# Refining a nanobody against a DUF4406 protein

A histidine, set in a loop just beyond a helix, is the most distinctive residue of the site explored here. The target was a DUF4406 domain-containing protein from Gammaproteobacteria, possibly one domain of it, and the binder was a 121-residue nanobody.

Target sequence: MARISRHKKVYIAGPMSGMVGENRREFHLAADVQRELGHVVLNPATLPAGLSEPEYMSICMPMLMCCDMIYLLDGWEDSNGAKAEYALAKKLGLLIVYQEGTDHEIALIGLGGRL

Starting nanobody: QVQLVESGGGLVQAGGSLRLSCAASGRIVSYLPMGWFRQAPGKEREFVAVVRRRDLSTDYAHSVKGRFTISRDNAKNTVYLQMNSLKPEDTAVYYCAVLLPLYEGLVTAYWGQGTQVTVSS

This is the structural model for those sequences.
Amino acid sequence: MARISRHKKVYIAGPMSGMVGENRREFHLAADVQRELGHVVLNPATLPAGLSEPEYMSICMPMLMCCDMIYLLDGWEDSNGAKAEYALAKKLGLLIVYQEGTDHEIALIGLGGRL
Amino acid sequence: QVQLVESGGGLVQAGGSLRLSCAASGRIVSYLPMGWFRQAPGKEREFVAVVRRRDLSTDYAHSVKGRFTISRDNAKNTVYLQMNSLKPEDTAVYYCAVLLPLYEGLVTAYWGQGTQVTVSS
């Protein structure tokens, strides 16, 4: 039995604006991965299309603030919205997970298969 | 559901080469890092190599660096391990893996069934 708590609340962050389908497919796939790990997922891609950027952020910031963890999709660095969410997650001390992991994390942790 | 099918293992003389392939299926697999691990008799499974989806960056265990090359074809959801200059100590069952980053530096994986590589002296 792992000492690390499971069943975290996870917010999915990543680029949406200007992308095909607002990149919603990628958000839903990431949510599926997190649910397979036993987490509760707060996924902004469940919100309807047609919201302005400020309206979207006004809804999503409280969603993020309810979470224990932020899951960052590839390309998040190029999204002003995702960068704002990252900055808030950092300030709040949320767990940070990248879709592909960091080079250091994968090299050290993938080595063990210890999980 | 993730499914991983390894192929390309076999018996080879020291100094020889083999190329392993792993065909992956499942809706999430193309968005995750893929890699290879190996397990020699009586030893723990150890990391061999990983390749990432986005930038195709790679990392290798020290014992194989310079001799092994990992690559992936995202269109085919297939990862490859080119093993050159093989040594008897490379003898192991080689497992393909899809890596799932967790939190606090933890990672888990979906595993294939493995393919045997035997390097004779």
């Amino acid at each position: 039995m792992a000492r690390i708590s499971r069943h975290k609340k996870v917010y999915i962050a990543g680029p949406m604006s200007g992308m095909v389908g607002e990149n919603r497919r990628e958000f839903h796939l990431a949510a599926d991965v997190q649910r397979e790990l036993g987490h509760v997922v707060l996924n902004p891609a469940t919100l309807p299309a047609g919201l302005s950027e400020p309206e979207y952020m006004s809804i999503c910031m409280p969603m993020l603030m309810c979470c224990d963890m932020i899951y960052l999709l590839d390309g998040w660095e190029d999204s002003n919205g995702a960068k704002a969410e990252y900055a808030l997650a950092k300030k709040l001390g949320l767990l940070i997970v990248y879709q592909e992991g960091t080079d250091h994390e994968i090299a050290l942790i993938g080595l063990g298969g210890r999980l | 559901q993730v499914q991983l099918v390894e192929s390309g293992g076999g018996l080879v003389q020291a100094g020889g080469s083999l190329r392993l392939s792993c065909a992956a299926s499942g809706r999430i697999v193309s968005y995750l890092p893929m890699g290879w691990f190996r397990q020699a008799p009586g030893k723990e499974r150890e990391f061999v190599a990983v390749v990432r989806r986005r930038d195709l960056s790679t990392d290798y265990a020290h014992s194989v660096k310079g001799r092994f090359t990992i690559s992936r074809d995202n269109a085919k959801n297939t990862v490859y391990l080119q093993m050159n200059s093989l040594k008897p100590e490379d003898t192991a069952v080689y497992y393909c893996a899809v890596l799932l980053p967790l939190y606090e530096g933890l990672v888990t994986a979906y595993w294939g069934q493995g393919t045997q590589v035997t390097v004779s002296s």

All structures and binding changes here were computed, not observed. Each mutant was built on the running best, initially the starting nanobody, and compared with it. Residues are numbered sequentially along each chain, not by an antibody scheme, and mutations always refer to the binder.

## 1. I28L/R52Y

When I28L/R52Y was introduced into the starting nanobody, predicted binding declined. Binder position 28 lies in CDR1 and position 52 in CDR2. Neither parent nor mutant could be placed reliably on the target, so contacts could not explain the decline. The pair was dropped.

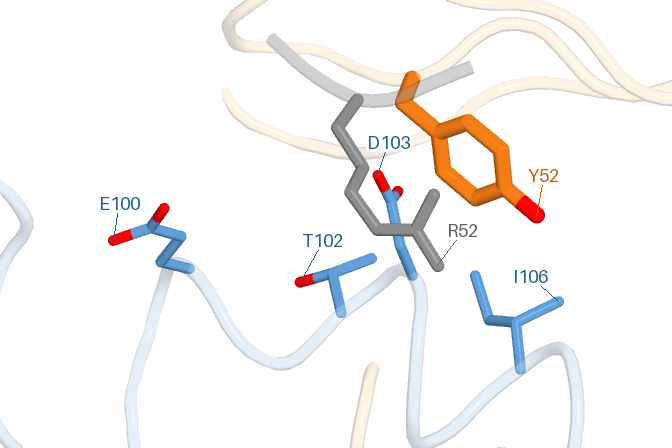
R52Y near target E100, T102, D103 and I106, with the old side chain gray, the new one orange and target residues blue. In every panel, a dashed line is a polar contact in that particular model; only those that persist from model to model count as bonds in the text.

## 2. R27H

The R27H mutant's affinity was estimated to be close to that of the running best. The CDR1 histidine only grazed target L29 and D32, apparently too little to matter. The starting nanobody remained the running best.

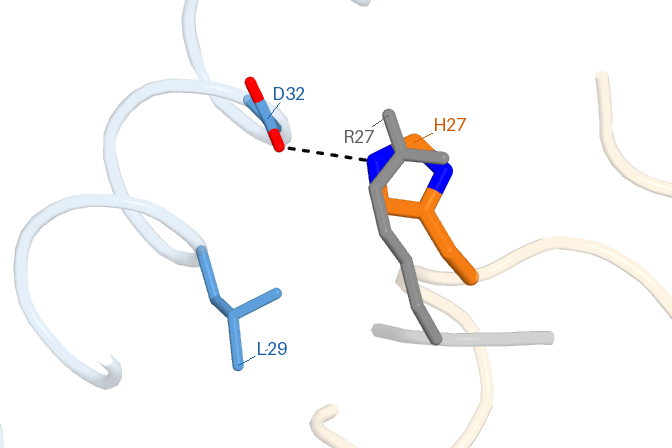
R27H near target L29 and D32.

## 3. P33S/L102D

Predicted binding under P33S/L102D was greatly improved, and a well-defined pose emerged. In CDR1, the binder's S33 hydrogen-bonded to target E100, which a proline side chain cannot do. In CDR3, its D102 lay against target L37 and hydrogen-bonded to target H39, the loop histidine.

Such directional bonds may have helped settle the orientation, though neither mutation could be credited alone. This mutant became the running best.

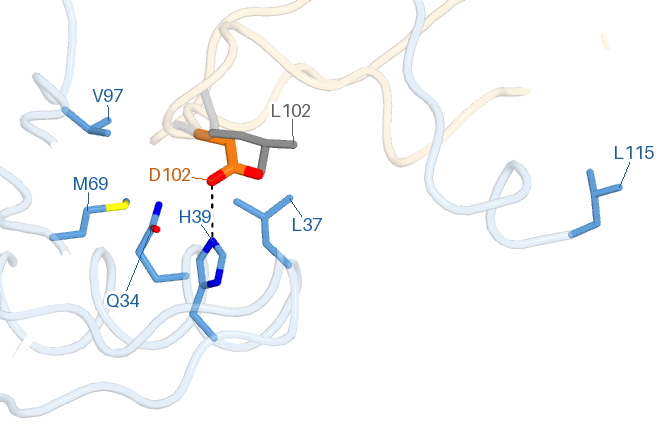
L102D near target L37, H39, M69 and V97.

## 4. Y103R

When Y103R was introduced, predicted binding fell steeply. This CDR3 tyrosine had hydrogen-bonded to the backbone of target R6 and packed against target R6, K8, H39, M69 and L95. With arginine, no reliable pose remained.

A flat ring probably suited this partly hydrophobic patch, whereas arginine brought positive charge toward basic neighbors. The tyrosine stayed.

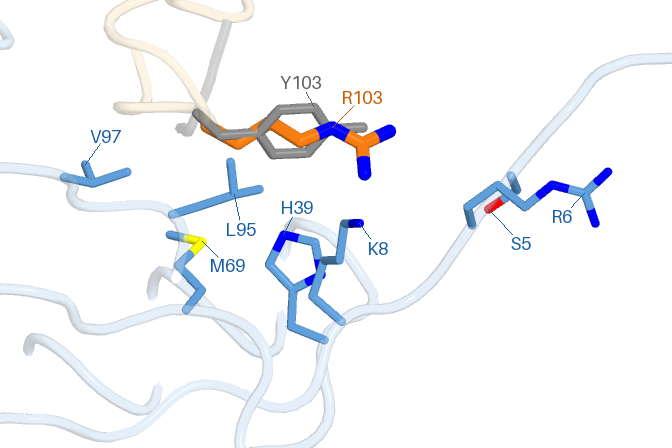
Y103R near target R6, K8, H39, M69 and L95.

## 5. R52Y/V107I

The R52Y/V107I mutant's affinity was estimated to be higher than that of the running best. The binder's R52 had only brushed target E100, but Y52 packed against target D103, I106 and A107. In CDR3, V107 had rested on target L37, while I107 met target E105, I106, I109 and L115.

The pose shifted. Binder I28 gained target D32 and E36, and framework F37 gained target L115. Binder S33 and R53 lost their hydrogen bonds to target E100, and binder L100 left target V33. Broader packing along the target's last helix probably outweighed these losses. R52Y had also been in the unfavorable first mutant, so its company seemed to matter. Both mutations were carried forward.

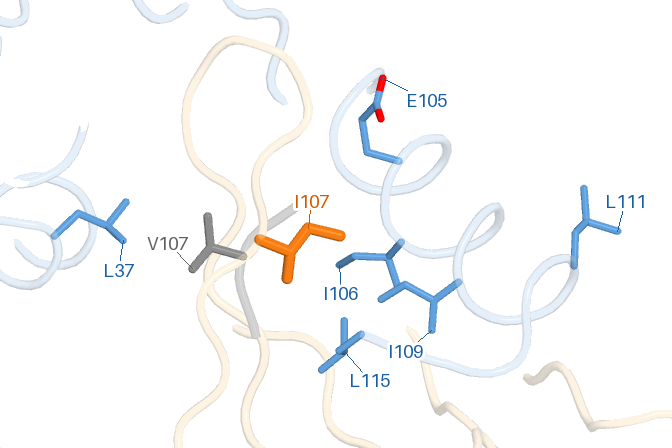
V107I near target L37, E105, I106, I109 and L115.

## 6. D102E

Modelled binding under D102E was severely impaired. The glutamate still touched target L37 but lost the hydrogen bond to target H39. Binder F37 also parted from target L115, and binder L100 from target E36.

The charge was unchanged, which suggested that reach mattered: one extra methylene can put a carboxylate out of register with its partner. Aspartate was retained.

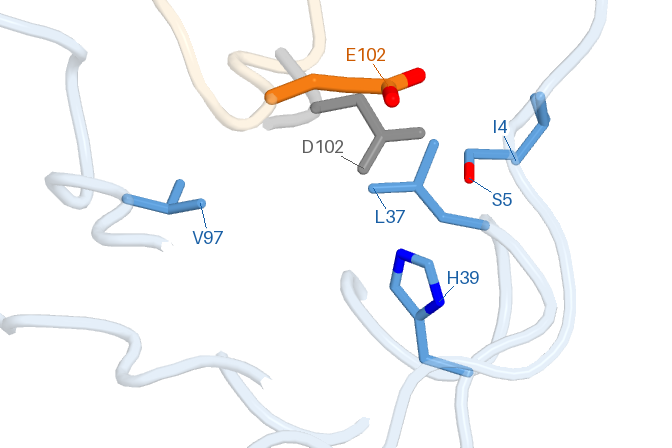
D102E near target L37 and H39.

## 7. Y103V/L106V

When Y103V/L106V was introduced, predicted binding declined. The binder's V103 kept target M69 and L95 but lacked the tyrosine's contacts with target K8 and H39. Its CDR3 neighbor at position 106 had no consistent partner either way. Binder R53 gained a hydrogen bond to the backbone of target Q99, while binder I107 lost target I106.

Valine seemed to satisfy only the hydrophobic part of the tyrosine's patch, though L106V may also have contributed. The pair was discarded.

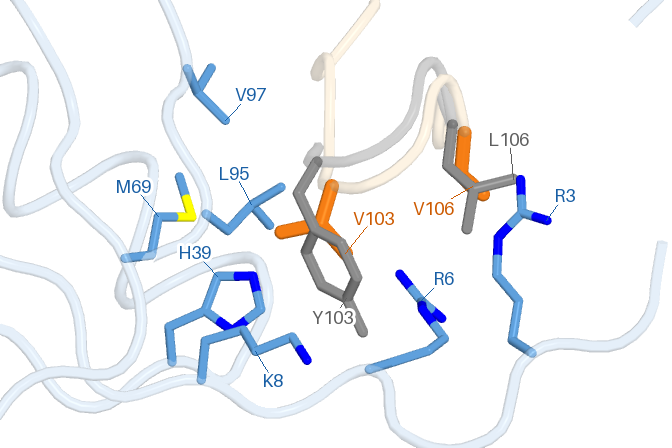
Y103V/L106V, with target K8, H39, M69 and L95.

## 8. L32W/S33D

The L32W/S33D mutant's affinity was estimated to be far below that of the running best. In CDR1, L32 had packed against target V33, while S33 had skimmed target D103 and I106. The mutant could not be placed reliably.

Tryptophan's bulk, or a new negative charge near target D103, could have been responsible. Neither mutation was kept.

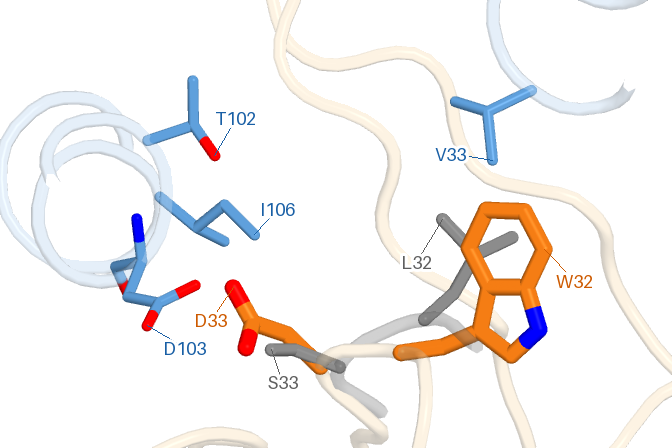
L32W/S33D near target V33, T102, D103 and I106.

## 9. Y52R/D102L

Predicted binding under Y52R/D102L, which restored two starting residues, was sharply impaired. The binder's R52 contacted target D103 and hydrogen-bonded to its backbone, but lacked the tyrosine's packing on target I106 and A107. The binder's L102 kept target L37 but could not hydrogen-bond to target H39.

The pose moved, and binder S33 gained a hydrogen bond to target D103. However, binder L100, P101 and Y103 lost target E36, I106 and H39, respectively. The new polar contacts apparently could not make up for a loosened CDR3, and the running best stood.

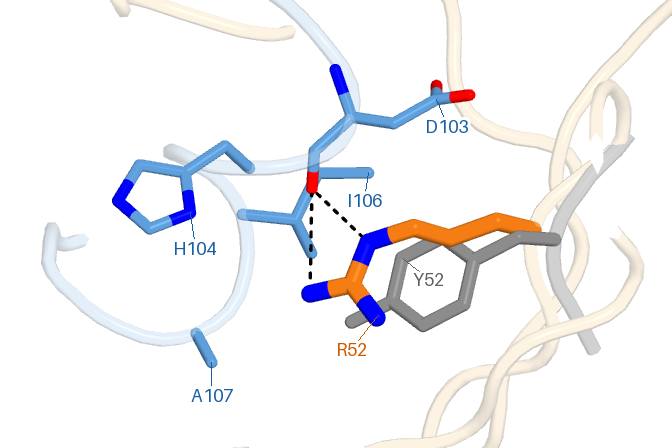
Y52R near target D103, I106 and A107.

## 10. L100V

When L100V was introduced, modelled binding dropped heavily. This CDR3 leucine had packed against target E36 and L37, whereas valine made only glancing contact with target V33 and T102. Though also hydrophobic, valine was probably too short to reach the same stretch of helix. Leucine stayed.

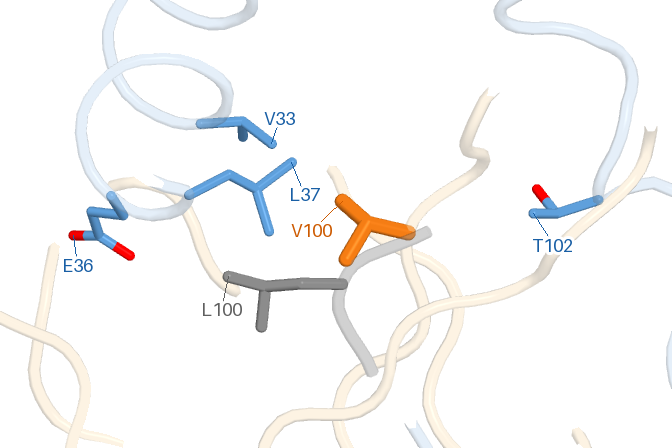
L100V near target V33, E36, L37 and T102.

## 11. S30Y/L106D

The S30Y/L106D mutant's affinity was estimated to be much lower than that of the running best. Neither binder position, in CDR1 and CDR3 respectively, held a lasting target contact before or after. Yet framework F37 and F47 lost target I109, and framework W111 lost target L115, while binder S33 gained a hydrogen bond to target D103.

The effect appeared indirect, perhaps through altered loop shape, but the contacts left its cause open. The pair was dropped.

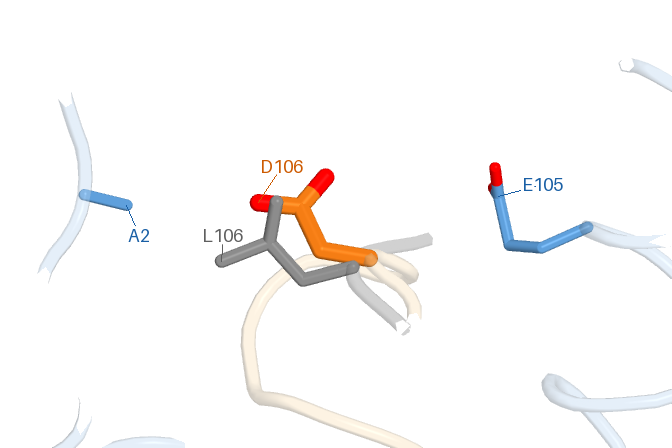
L106D near target A2 and E105, with the old binder laid onto the new pose.

## 12. Y31D/L100Q

Predicted binding under Y31D/L100Q was greatly impaired, and no dependable pose remained. The binder's Y31, in CDR1, had packed against target L29, and its L100 against target E36 and L37.

Both replacements were more polar and faced a helix bearing hydrophobic and acidic side chains. Either could have been costly, and neither was kept.

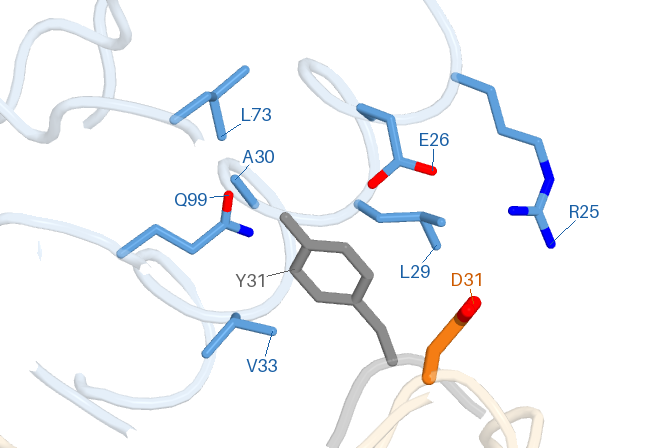
Y31D near target E26, L29, V33 and Q99, with the mutant laid onto the earlier design's pose.

## 13. R54N/L100F

When R54N/L100F was introduced, predicted binding declined sharply. In CDR2, R54 had formed salt bridges with target D74 and E100, whereas neutral N54 merely skimmed target D74 and D103. The binder's F100 kept target E36 and L37 and added target V33, and binder V2 reached target E36.

Meanwhile, binder D102 lost target L37 and H39, and binder Y103 lost target K8. Lost charge pairing and a displaced CDR3 were both plausible causes. The running best was unchanged.

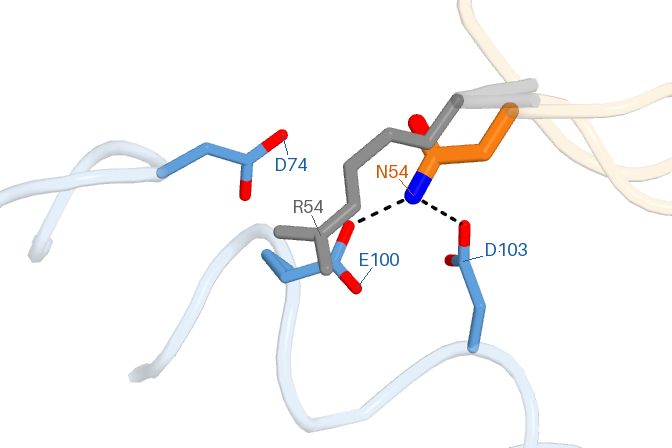
R54N near target D74, E100 and D103.

## 14. R27K/S30T

The R27K/S30T mutant's affinity was estimated to be similar to that of the running best. Lysine preserved the binder arginine's salt bridge to target D32, and neither serine nor threonine at binder position 30 had a regular partner. These conservative CDR1 swaps seemed tolerated but were not carried forward.

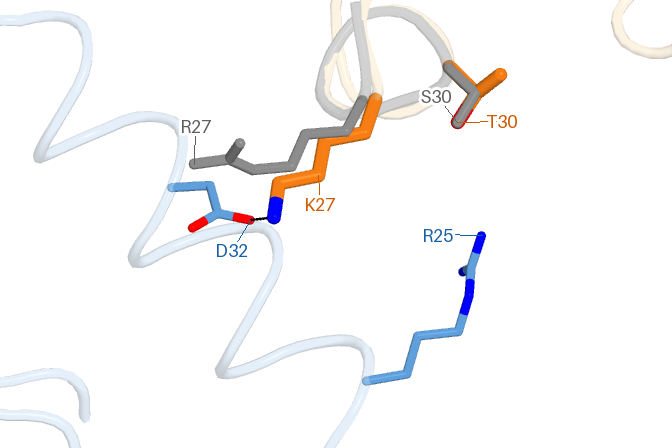
R27K/S30T near target R25 and D32.

## 15. L32W

Modelled binding under L32W alone was severely impaired. Leucine had packed against target V33, but tryptophan lay against target E36 and the pose shifted. Binder I28 and L100 lost target E36, with L100 moving onto target V33, and binder P101 lost target I106.

The large ring probably crowded out its neighbors. It was costly even without S33D, and leucine was retained.

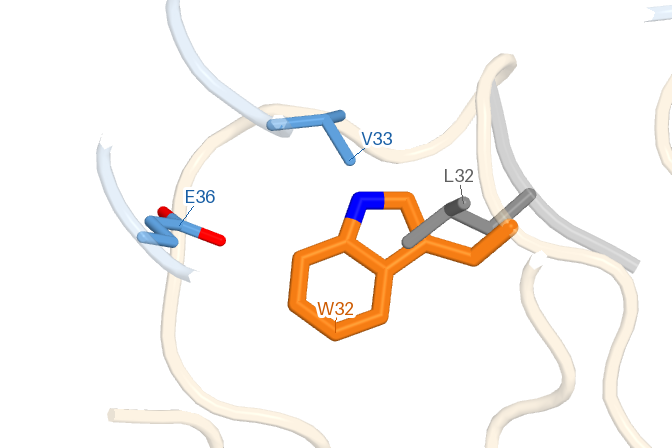
L32W near target V33 and E36.

## 16. Y31N/Y110F

When Y31N/Y110F was introduced, predicted binding fell markedly. The binder's N31 traded packing on target L29 for faint contact with target E26, L29 and Q99. In CDR3, F110 still lay against target E36 but lacked the hydroxyl that had hydrogen-bonded to it.

Binder R53 gained a hydrogen bond to the backbone of target Q99, and binder L100 gained target V33. Binder F47, Y52 and P101 lost target I109, A107 and I106, respectively. The missing hydroxyl may have mattered, but it was not tested alone. The pair was discarded.

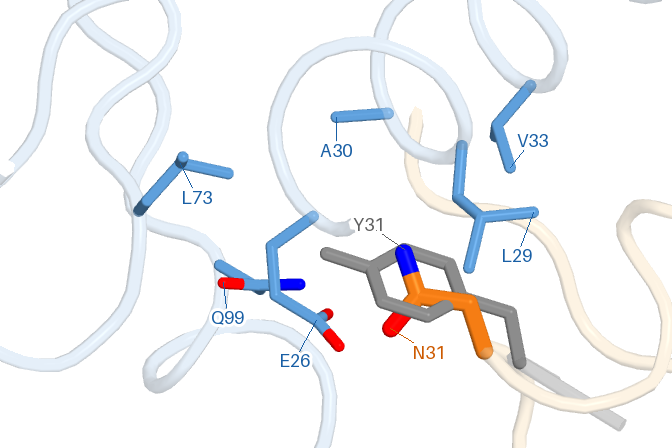
Y31N near target E26, L29 and Q99.

## 17. S30Y/L100F

The S30Y/L100F mutant's affinity was estimated to be far lower than that of the running best. The binder's Y30, like the serine, found no stable partner, while F100 again added target V33 to E36 and L37. Binder T108 gained target L37, and binder R53 bonded to the backbone of target Q99.

These added contacts did not explain the decline. Each mutation had appeared in an earlier unfavorable pair, but never alone, and neither was kept.

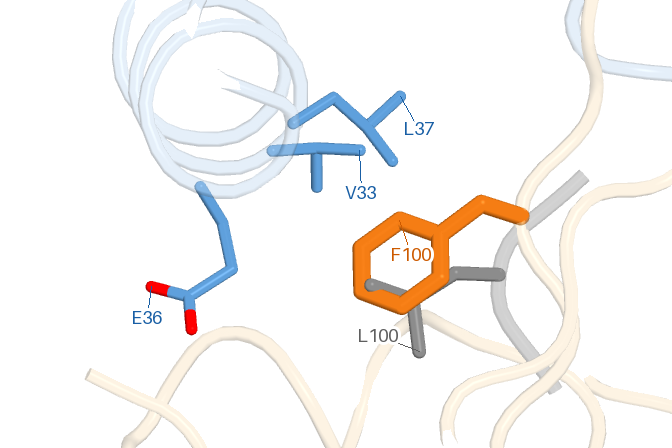
L100F near target V33, E36 and L37.

## 18. Y31G

Predicted binding under Y31G was improved. Glycine gave up the tyrosine's packing on target L29 and made no persistent contact itself, while binder R53 gained a hydrogen bond to the backbone of target Q99.

That bond had also appeared in unfavorable mutants, so it was unlikely to be the whole explanation. Removing the side chain may have let CDR1 settle more comfortably, without the polar group of aspartate or asparagine. Y31G was carried forward.

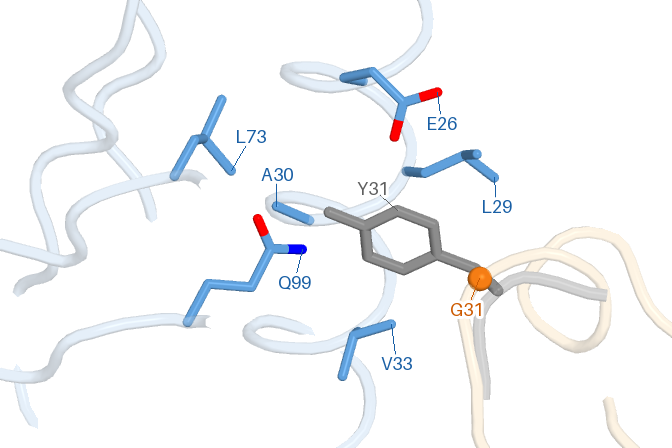
Y31G near target E26, L29, V33 and Q99.

## What this target wants from a binder

The best design overall carried Y31G/P33S/R52Y/L102D/V107I. It had a confidently modelled interface and was predicted to bind far better than the starting nanobody.

Final nanobody: QVQLVESGGGLVQAGGSLRLSCAASGRIVSGLSMGWFRQAPGKEREFVAVVYRRDLSTDYAHSVKGRFTISRDNAKNTVYLQMNSLKPEDTAVYYCAVLLPDYEGLITAYWGQGTQVTVSS

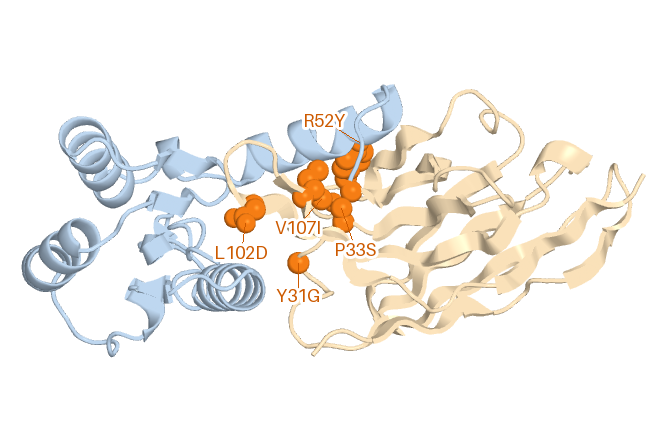
The final complex, with the target pale blue, the binder pale orange and side chains that differ from the start as orange spheres.

The predictions favored a closely fitted CDR3. Binder position 100 called for leucine against target E36 and L37. Position 102 called for a short acid, which hydrogen-bonded to target H39 and, in the final model, formed a salt bridge with target R6. Position 103 called for tyrosine, spanning target R6, K8, H39, M69 and L95.

Hydrophobic packing supported this core. Binder Y52, L99, P101 and I107 gathered around target I106, while framework F37, F47 and W111 covered target I109, G110 and L115. Binder I28 and L32 met target V33, with glycine favored next door at binder position 31.

Complementary polar groups completed the modelled interface. Binder R27 paired with target D32, binder R53 with target D74 and D103, binder R54 with target E100, and framework E44 with target R114. Binder Y110 hydrogen-bonded to target E36, and binder S30 to target R25.

The predictions most clearly disfavored tryptophan at binder position 32, valine at 100, glutamate at 102 and arginine at 103. Paired mutations also suggested caution about other replacements for binder L100, and about removing R54's charge or Y110's hydroxyl. Overall, the models favored side chains of matching length and shape over extra bulk or added contacts.